Side-chain changes in a nanobody directed at a Parcubacteria endonuclease

The target is an endonuclease from the unclassified Parcubacteria group, or possibly one domain of it: MYTVYIIQSVQDNSYYIGQTKNLEKRMAEHNRGLNRSTKSRGPWKLVYQREFSTRKESYKEEQRLKSFKKRSSLERIIHSGVEK

The starting binder is a nanobody (VHH): QVQLQESGGGLVQAGGSLRLSCAASGRTFSIEAMAWFRQTPGKEREFVAAIILPNDPTLYADSVKGRLTISRGNAKNTVSLQMNVLKPDDTAVYYCAAADLSRPVSSDYWGQGTQVTVSS

Folding the sequences together gives this model.
Amino acid sequence: MYTVYIIQSVQDNSYYIGQTKNLEKRMAEHNRGLNRSTKSRGPWKLVYQREFSTRKESYKEEQRLKSFKKRSSLERIIHSGVEK
Amino acid sequence: QVQLQESGGGLVQAGGSLRLSCAASGRTFSIEAMAWFRQTPGKEREFVAAIILPNDPTLYADSVKGRLTISRGNAKNTVSLQMNVLKPDDTAVYYCAAADLSRPVSSDYWGQGTQVTVSS
């Protein structure tokens, strides 16, 4: 299973979008400063997750989430708990 | 189900020091991070410092590095903010926050705030 996720910085409320096969391990890495891209903006909260059976599907969703130009569009997905 | 109480605020002259405390009570077992924020009227809440449990990594806003220090307090579920070499720009209401990092932002807990005023 491939998980697309959004995490939100406790510091500045900014978002980071990623995908992983092990969400629990990846969240621990973000919050223990093991990811260079995210270590300086921790702590991180998990605010969205969605599982996919294939890497192709998860990549498409990750790119879709990253393509939003307005923060409010991304926040609607996060707050609605968007299901497919 | 988690309550936060800040204390230690007050009026201090520039260059002085204050120590803020925040005590968490209630169902605190899920709390994975605690933080300090500050806010001046008409501005958005600004991050100051955070501590991430259990290994206690600390994080600071650039504007306070070297002057403010977050640490665990003497009591369980307490954090402190040691504030040294205070400047008038540090005048704000200081809020304690606590988070379960596996839950949404709406689940974060906030204290009522404590006023810090730094006079020139």

The starting design sits on a target loop containing Gly42 and Pro43, the following strand with Lys45 and Leu46, and another loop carrying Val10 and Gln11. Binder residues Ala33, Ala50, Ile52, Leu59 and Leu101 gather around target Pro43, while framework Phe37 and Phe47 rest on target Val10 and Gln11, respectively. In CDR3, Leu101 makes a main-chain hydrogen bond with target Leu46. Target Lys45 forms a salt bridge with binder Asp108 and hydrogen bonds with the backbone of binder Asp100 and Arg103.

All structures and binding outcomes here are in silico predictions, with outcomes taken from a model's scoring of the interface. Each candidate is made from the parent sequence, the best design up to that point, and compared with it. Residues are numbered sequentially along each chain, without an antibody numbering scheme.

1. S102D places an acidic side chain in CDR3, where Ser102 only grazes target Leu46. The candidate underperforms in silico and is not kept. The model cannot place it on the target with confidence, so no new contacts can be assigned. One possibility is that a negative charge is costly to accommodate beside this hydrophobic part of the target.

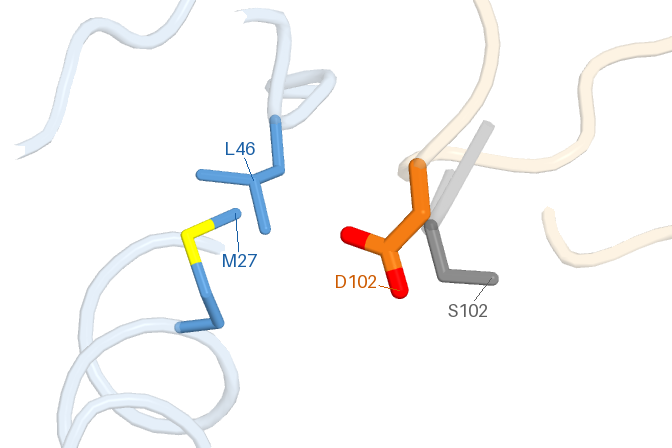
S102D is overlaid on the parent's pose near target Met27 and Leu46, with the old side chain in gray, the new one in orange and target residues in blue. In every panel, a dashed line is a polar contact in that particular model; some don't hold up in repeat predictions, and the text doesn't count them.

2. P54A replaces a CDR2 proline that is in marginal contact with target Arg32. Predicted binding is reduced, and Pro54 stays. No reliable bound arrangement emerges. Because proline restricts the backbone, its value may lie in holding the shape of CDR2 more than in touching the target.

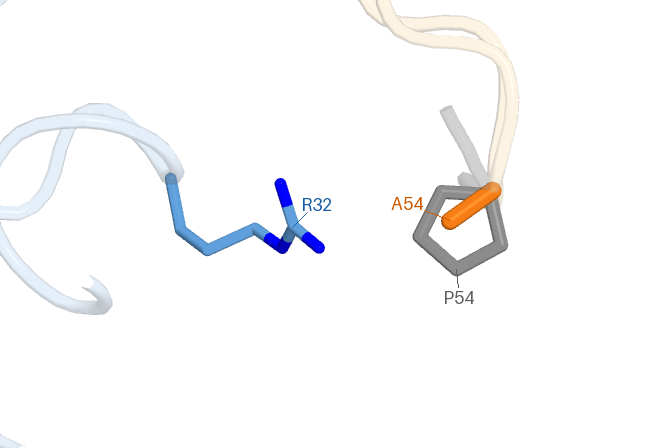
P54A is overlaid on the parent's pose beside target Arg32.

3. A99Y puts a large aromatic residue in CDR3, where Ala99 just brushes target Lys45. This candidate is far superior by the score and becomes the parent sequence. Tyr99 lies against target Val10, binder Leu101 gains contact with target Lys45, and binder Pro104 settles on target Leu46 and Val47. Target Lys45 loses its hydrogen bonds to the backbone of binder Asp100 and Arg103, along with its contact with binder Val105. The ring probably fills space that alanine leaves open and reseats CDR3, with nonpolar packing that outweighs the lost bonds.

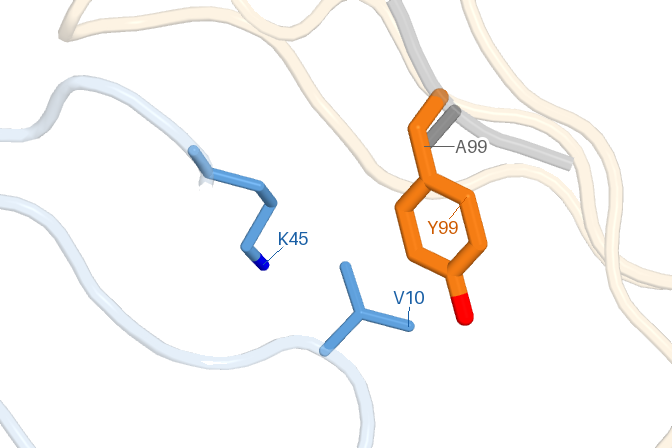
A99Y is shown with target Val10 and Lys45.

4. S102N introduces a neutral amide at the serine that grazes target Leu46. Predicted binding is essentially unchanged, and the parent sequence keeps Ser102. Asn102 makes only faint contact with target Met27 and Leu46. Asparagine is close to aspartate in size, which suggests that charge accounts for the result with S102D.

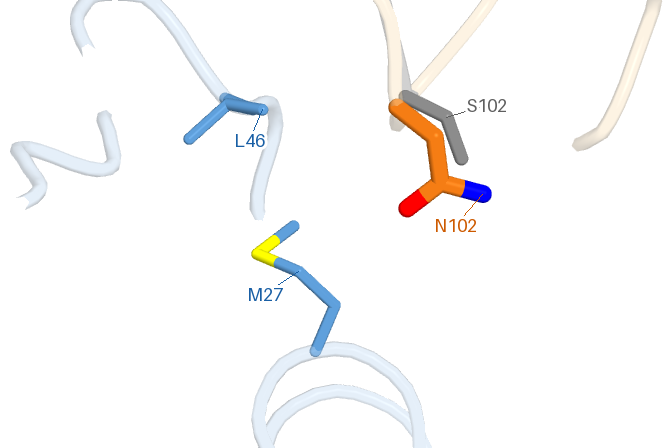
S102N is shown with target Met27 and Leu46.

5. A50M lengthens a CDR2 side chain that sits against target Pro43. By the model, the candidate is much less likely to bind, and it is set aside. Its position on the target is uncertain. Alanine probably suits this spot because the target proline comes close to the nanobody surface, leaving too little room for methionine.

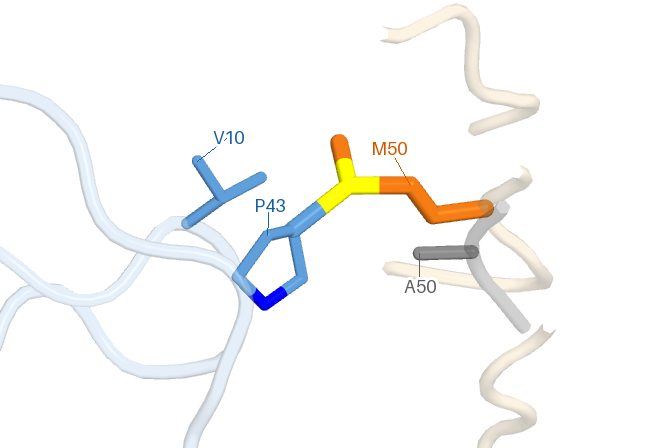
A50M is shown with target Val10 and Pro43.

6. Y99E exchanges the tyrosine resting on target Val10 for glutamate. Predicted binding is sharply reduced, so Tyr99 is retained. The model finds no dependable pose. The likely cause is that the change both removes a broad packing surface and brings a charge next to a nonpolar valine. Any attraction to nearby target Lys45 appears insufficient to compensate.

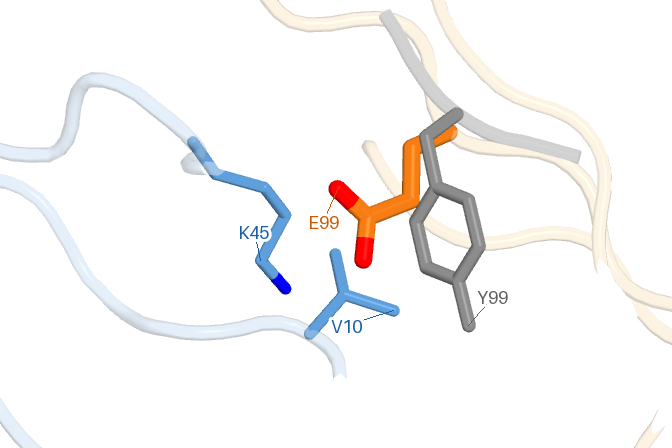
Y99E is overlaid on the parent's pose with target Val10 and Lys45.

7. Y99M substitutes a flexible, nonpolar chain for the same ring on target Val10. The candidate is inferior by the score and is not carried forward. Met99 still reaches Val10, but CDR3 returns to its starting pattern: binder Asp100, Arg103 and Val105 regain their interactions with target Lys45, while binder Leu101 leaves that lysine and Pro104 leaves target Leu46 and Val47. Touching Val10 therefore seems to be only part of what tyrosine does, and its ring may also position the rest of the loop.

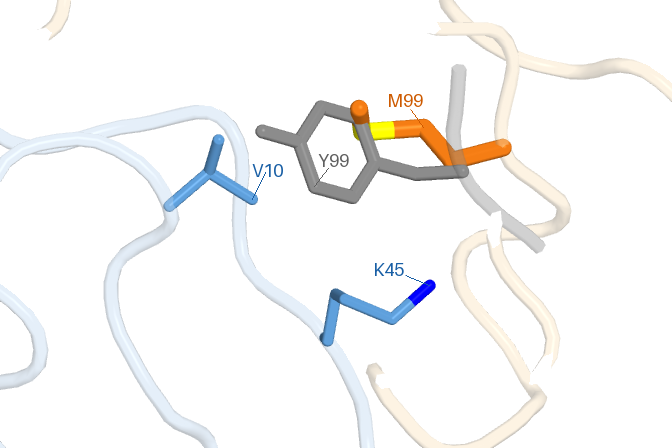
Y99M is shown with target Val10 and Lys45.

8. S102T adds a methyl group to the serine at the edge of target Leu46. The candidate performs about as well as the parent sequence in silico and is not adopted. Thr102 lightly touches target Met27 and Leu46, and binder Pro104 loses its contact with target Val47. That contact appears to be dispensable here.

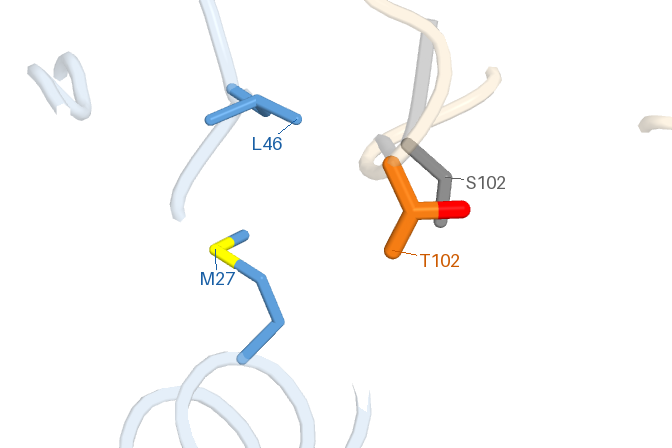
S102T is shown with target Met27 and Leu46.

9. L59M alters the CDR2 leucine that covers target Gly42 and Pro43. The model rates binding as about equally likely, and Leu59 stays. Met59 covers the same target residues, so this stretch of loop seems to accept either nonpolar side chain, branched or not.

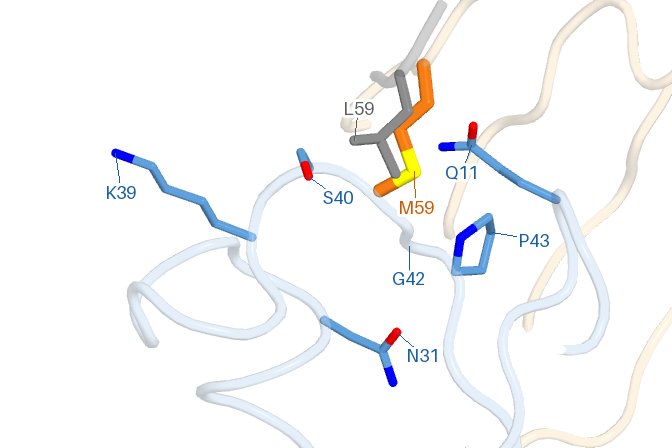
L59M is shown with target Gln11, Asn31, Lys39, Ser40, Gly42 and Pro43.

10. D108N removes the charge from the CDR3 aspartate that forms a salt bridge with target Lys45. Predicted binding is about the same, and the parent sequence keeps Asp108. Asn108 has only a glancing contact with the lysine. The salt bridge apparently adds little, as is common for ion pairs that must compete with water.

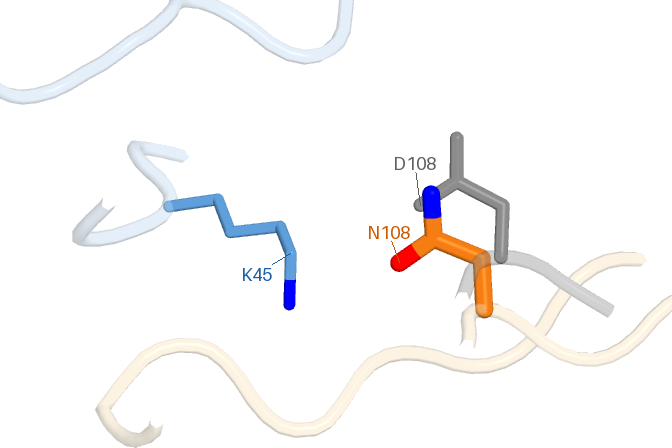
D108N is shown with target Lys45.

11. Y99I places a beta-branched side chain where tyrosine meets target Val10. The candidate underperforms by a wide margin in silico and is dropped. Ile99 scarcely reaches target Val10 or Lys45. Binder Ala33 and Leu101 both come away from target Pro43, and Leu101 also loses target Lys45. Hydrophobicity alone is evidently not enough: a shorter side chain with its bulk near the backbone may both miss Val10 and disturb the neighboring packing.

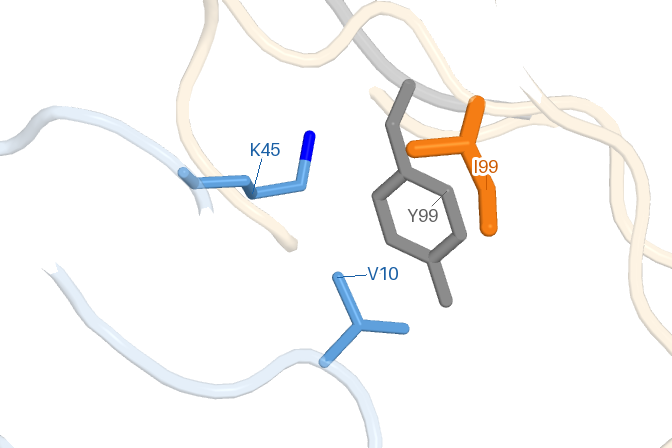
Y99I is shown with target Val10 and Lys45.

12. Y99W enlarges the aromatic group that lies on target Val10. By the model, this candidate is less likely to bind, and Tyr99 remains. Trp99 keeps the Val10 contact, while binder Pro104 trades target Val47 for Gln49. Losing Val47 costs little in candidate 8, so that loss is an unlikely explanation on its own. The larger ring may instead fit less well and nudge CDR3 along the strand.

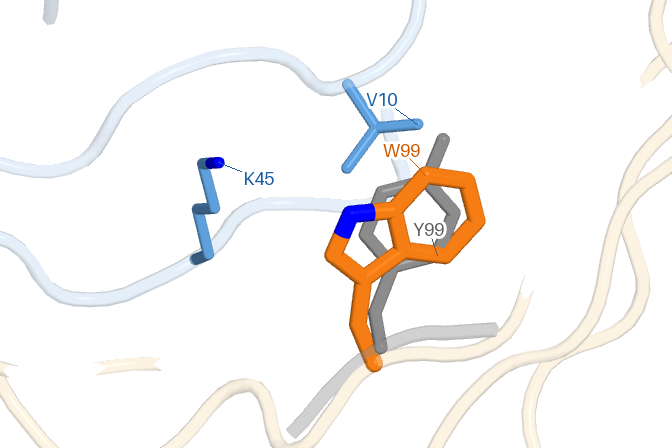
Y99W is shown with target Val10 and Lys45.

13. L101Q puts a polar side chain in place of the CDR3 leucine that lies across target Pro43, Trp44 and Lys45 and shares a main-chain hydrogen bond with Leu46. Predicted binding is reduced, and Leu101 is kept. Gln101 contacts target Met27 instead. Binder Pro104 leaves target Leu46 and Val47 and makes a backbone hydrogen bond to target Gln49, while binder Val105 meets target Leu46 and binder Phe47 meets target Val10. These new contacts apparently do not replace the leucine's nonpolar fit and its register with the strand.

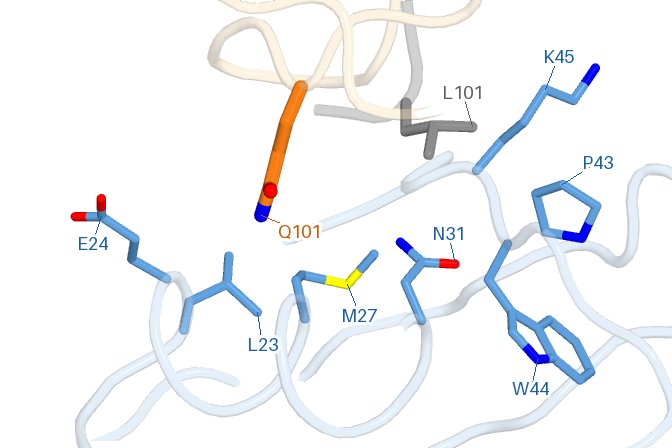
L101Q is shown with target residues including Met27, Pro43, Trp44 and Lys45.

14. A33M extends the CDR1 alanine that abuts target Pro43. The candidate is far inferior by the score and is discarded. Met33 still touches Pro43, but binder Leu101 loses both that proline and its main-chain bond to target Leu46. Binder Pro104 also leaves Leu46, and its backbone bonds to target Gln49, while binder Val105 and Ser106 pick up target Val47 and Lys45, respectively. The longer side chain probably crowds Leu101 out of place. Together with A50M, this points to a tight fit around Pro43.

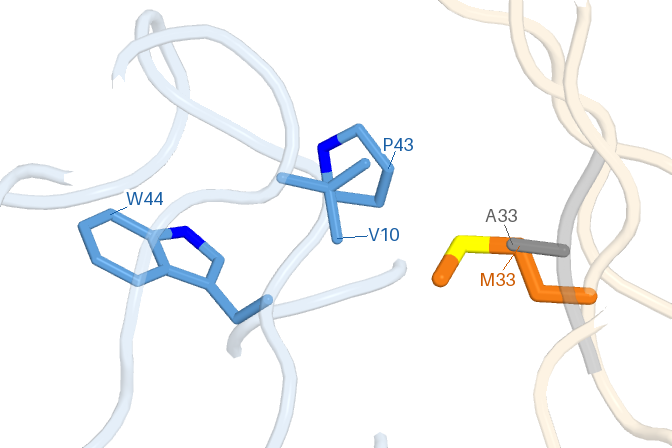
A33M is shown with target Val10, Pro43 and Trp44.

15. D108Y swaps the aspartate paired with target Lys45 for tyrosine. Predicted binding is greatly reduced, so Asp108 stays. Tyr108 has no persistent contact with the target, and binder Pro104 comes off target Leu46. Since asparagine gives up the salt bridge at no clear cost, the more plausible cause is the bulk of the ring, which may distort CDR3.

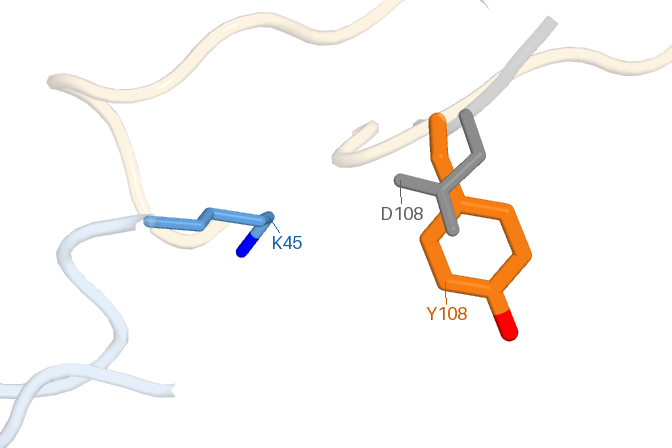
D108Y is shown with target Lys45.

16. V105N introduces an amide at a CDR3 valine that has no lasting target contact in the parent sequence. The candidate outperforms in silico and becomes the new parent sequence, carrying Tyr99 and Asn105. Asn105 rests against Val82 in a target helix, and binder Leu59 gains contact with target Ser40. The wider footprint may account for the gain, and a polar residue may also suit this peripheral position better than valine.

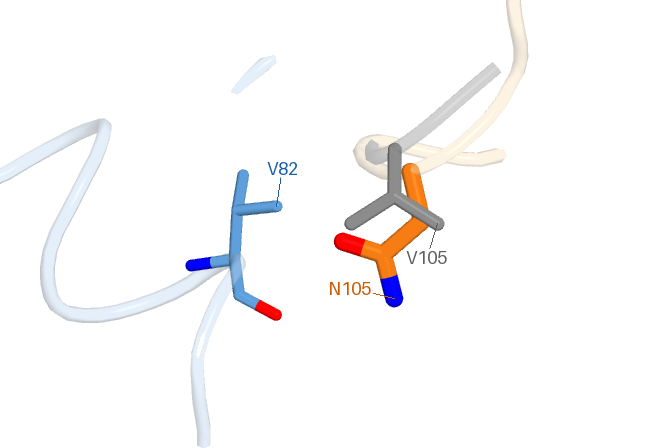
V105N is shown with target Val82.

17. P57Y replaces a CDR2 proline that only skims target Asn31. Predicted binding is improved, and Tyr57 joins Tyr99 and Asn105 in the parent sequence. The tyrosine lies against target Arg32 and Gly33 and forms a hydrogen bond to the backbone of target Lys39. Its chemistry probably suits the place where this helix ends, because a flat ring can cover the arginine chain and the glycine while the hydroxyl can reach a main-chain partner.

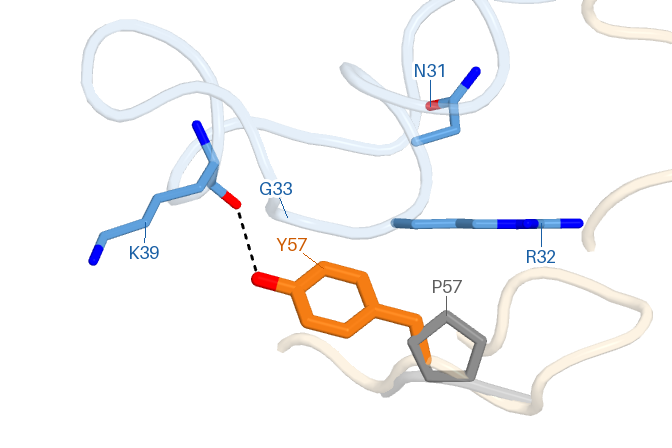
P57Y is shown with target Asn31, Arg32, Gly33 and Lys39.

18. S102T is applied to the updated parent sequence, in which Ser102 still only grazes target Leu46. The two are comparable by the score, and serine is retained. Thr102 makes the same slight contact, consistent with a position that tolerates small neutral polar residues but contributes little.

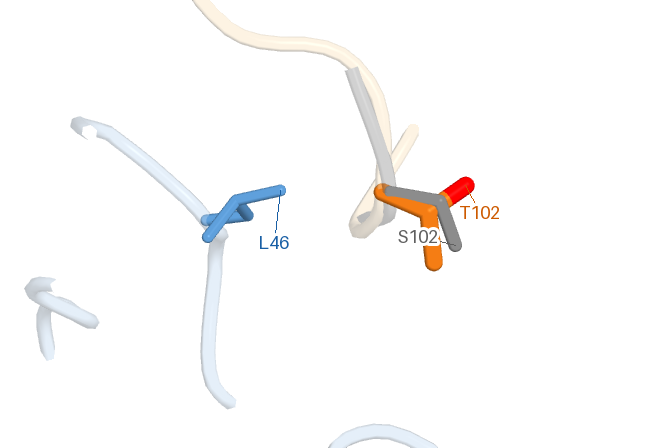
S102T is shown with target Leu46.

The best design overall combines A99Y, V105N and P57Y: QVQLQESGGGLVQAGGSLRLSCAASGRTFSIEAMAWFRQTPGKEREFVAAIILPNDYTLYADSVKGRLTISRGNAKNTVSLQMNVLKPDDTAVYYCAAYDLSRPNSSDYWGQGTQVTVSS

Its predicted binding is greatly improved over the starting design, and its interface is modelled with confidence. In this complex, binder Tyr99 contacts both Val10 and Lys45 of the target. Alongside Tyr57 in CDR2, Ile52 lies on target Asn31 and Pro43, Asn55 on target Arg32, and Leu59 on target Ser40 and Gly42. Target Val82 remains at the site, but Asn105 is not among the binder's firm contacts, so the reason for its benefit is uncertain.

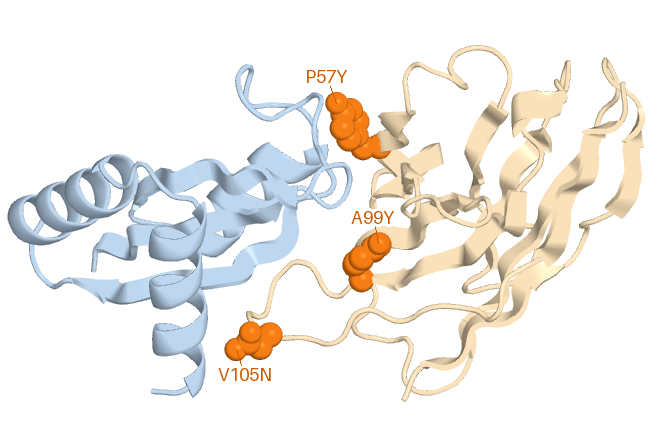
The final complex is shown with the target in pale blue, the binder in pale orange and the side chains that differ from the start as orange spheres.

The predictions favor a binder that fits closely around target Pro43, covers target Val10 and lays CDR3 along the strand from Trp44 to Val47. On the binder, this calls for small residues at positions 33 and 50, a nonpolar leucine at 101 with its main-chain bond to target Leu46, and Pro104 against the strand. Position 99 prefers tyrosine: methionine and tryptophan fall short, and alanine, isoleucine and glutamate fall far short. At the margins, the model favors tyrosine at 57, asparagine at 105 and proline at 54. Framework Phe37 and Phe47 cover target Val10 and Gln11, although no change tests them.

The model tolerates methionine at binder position 59, asparagine or threonine at 102, and asparagine at 108. It disfavors a long side chain at 33 or 50, an acidic residue at 99 or 102, a polar replacement for Leu101 and a bulky ring at 108. Overall, predicted binding to this target depends more on well-fitted nonpolar and aromatic packing than on charge pairing with its Lys45.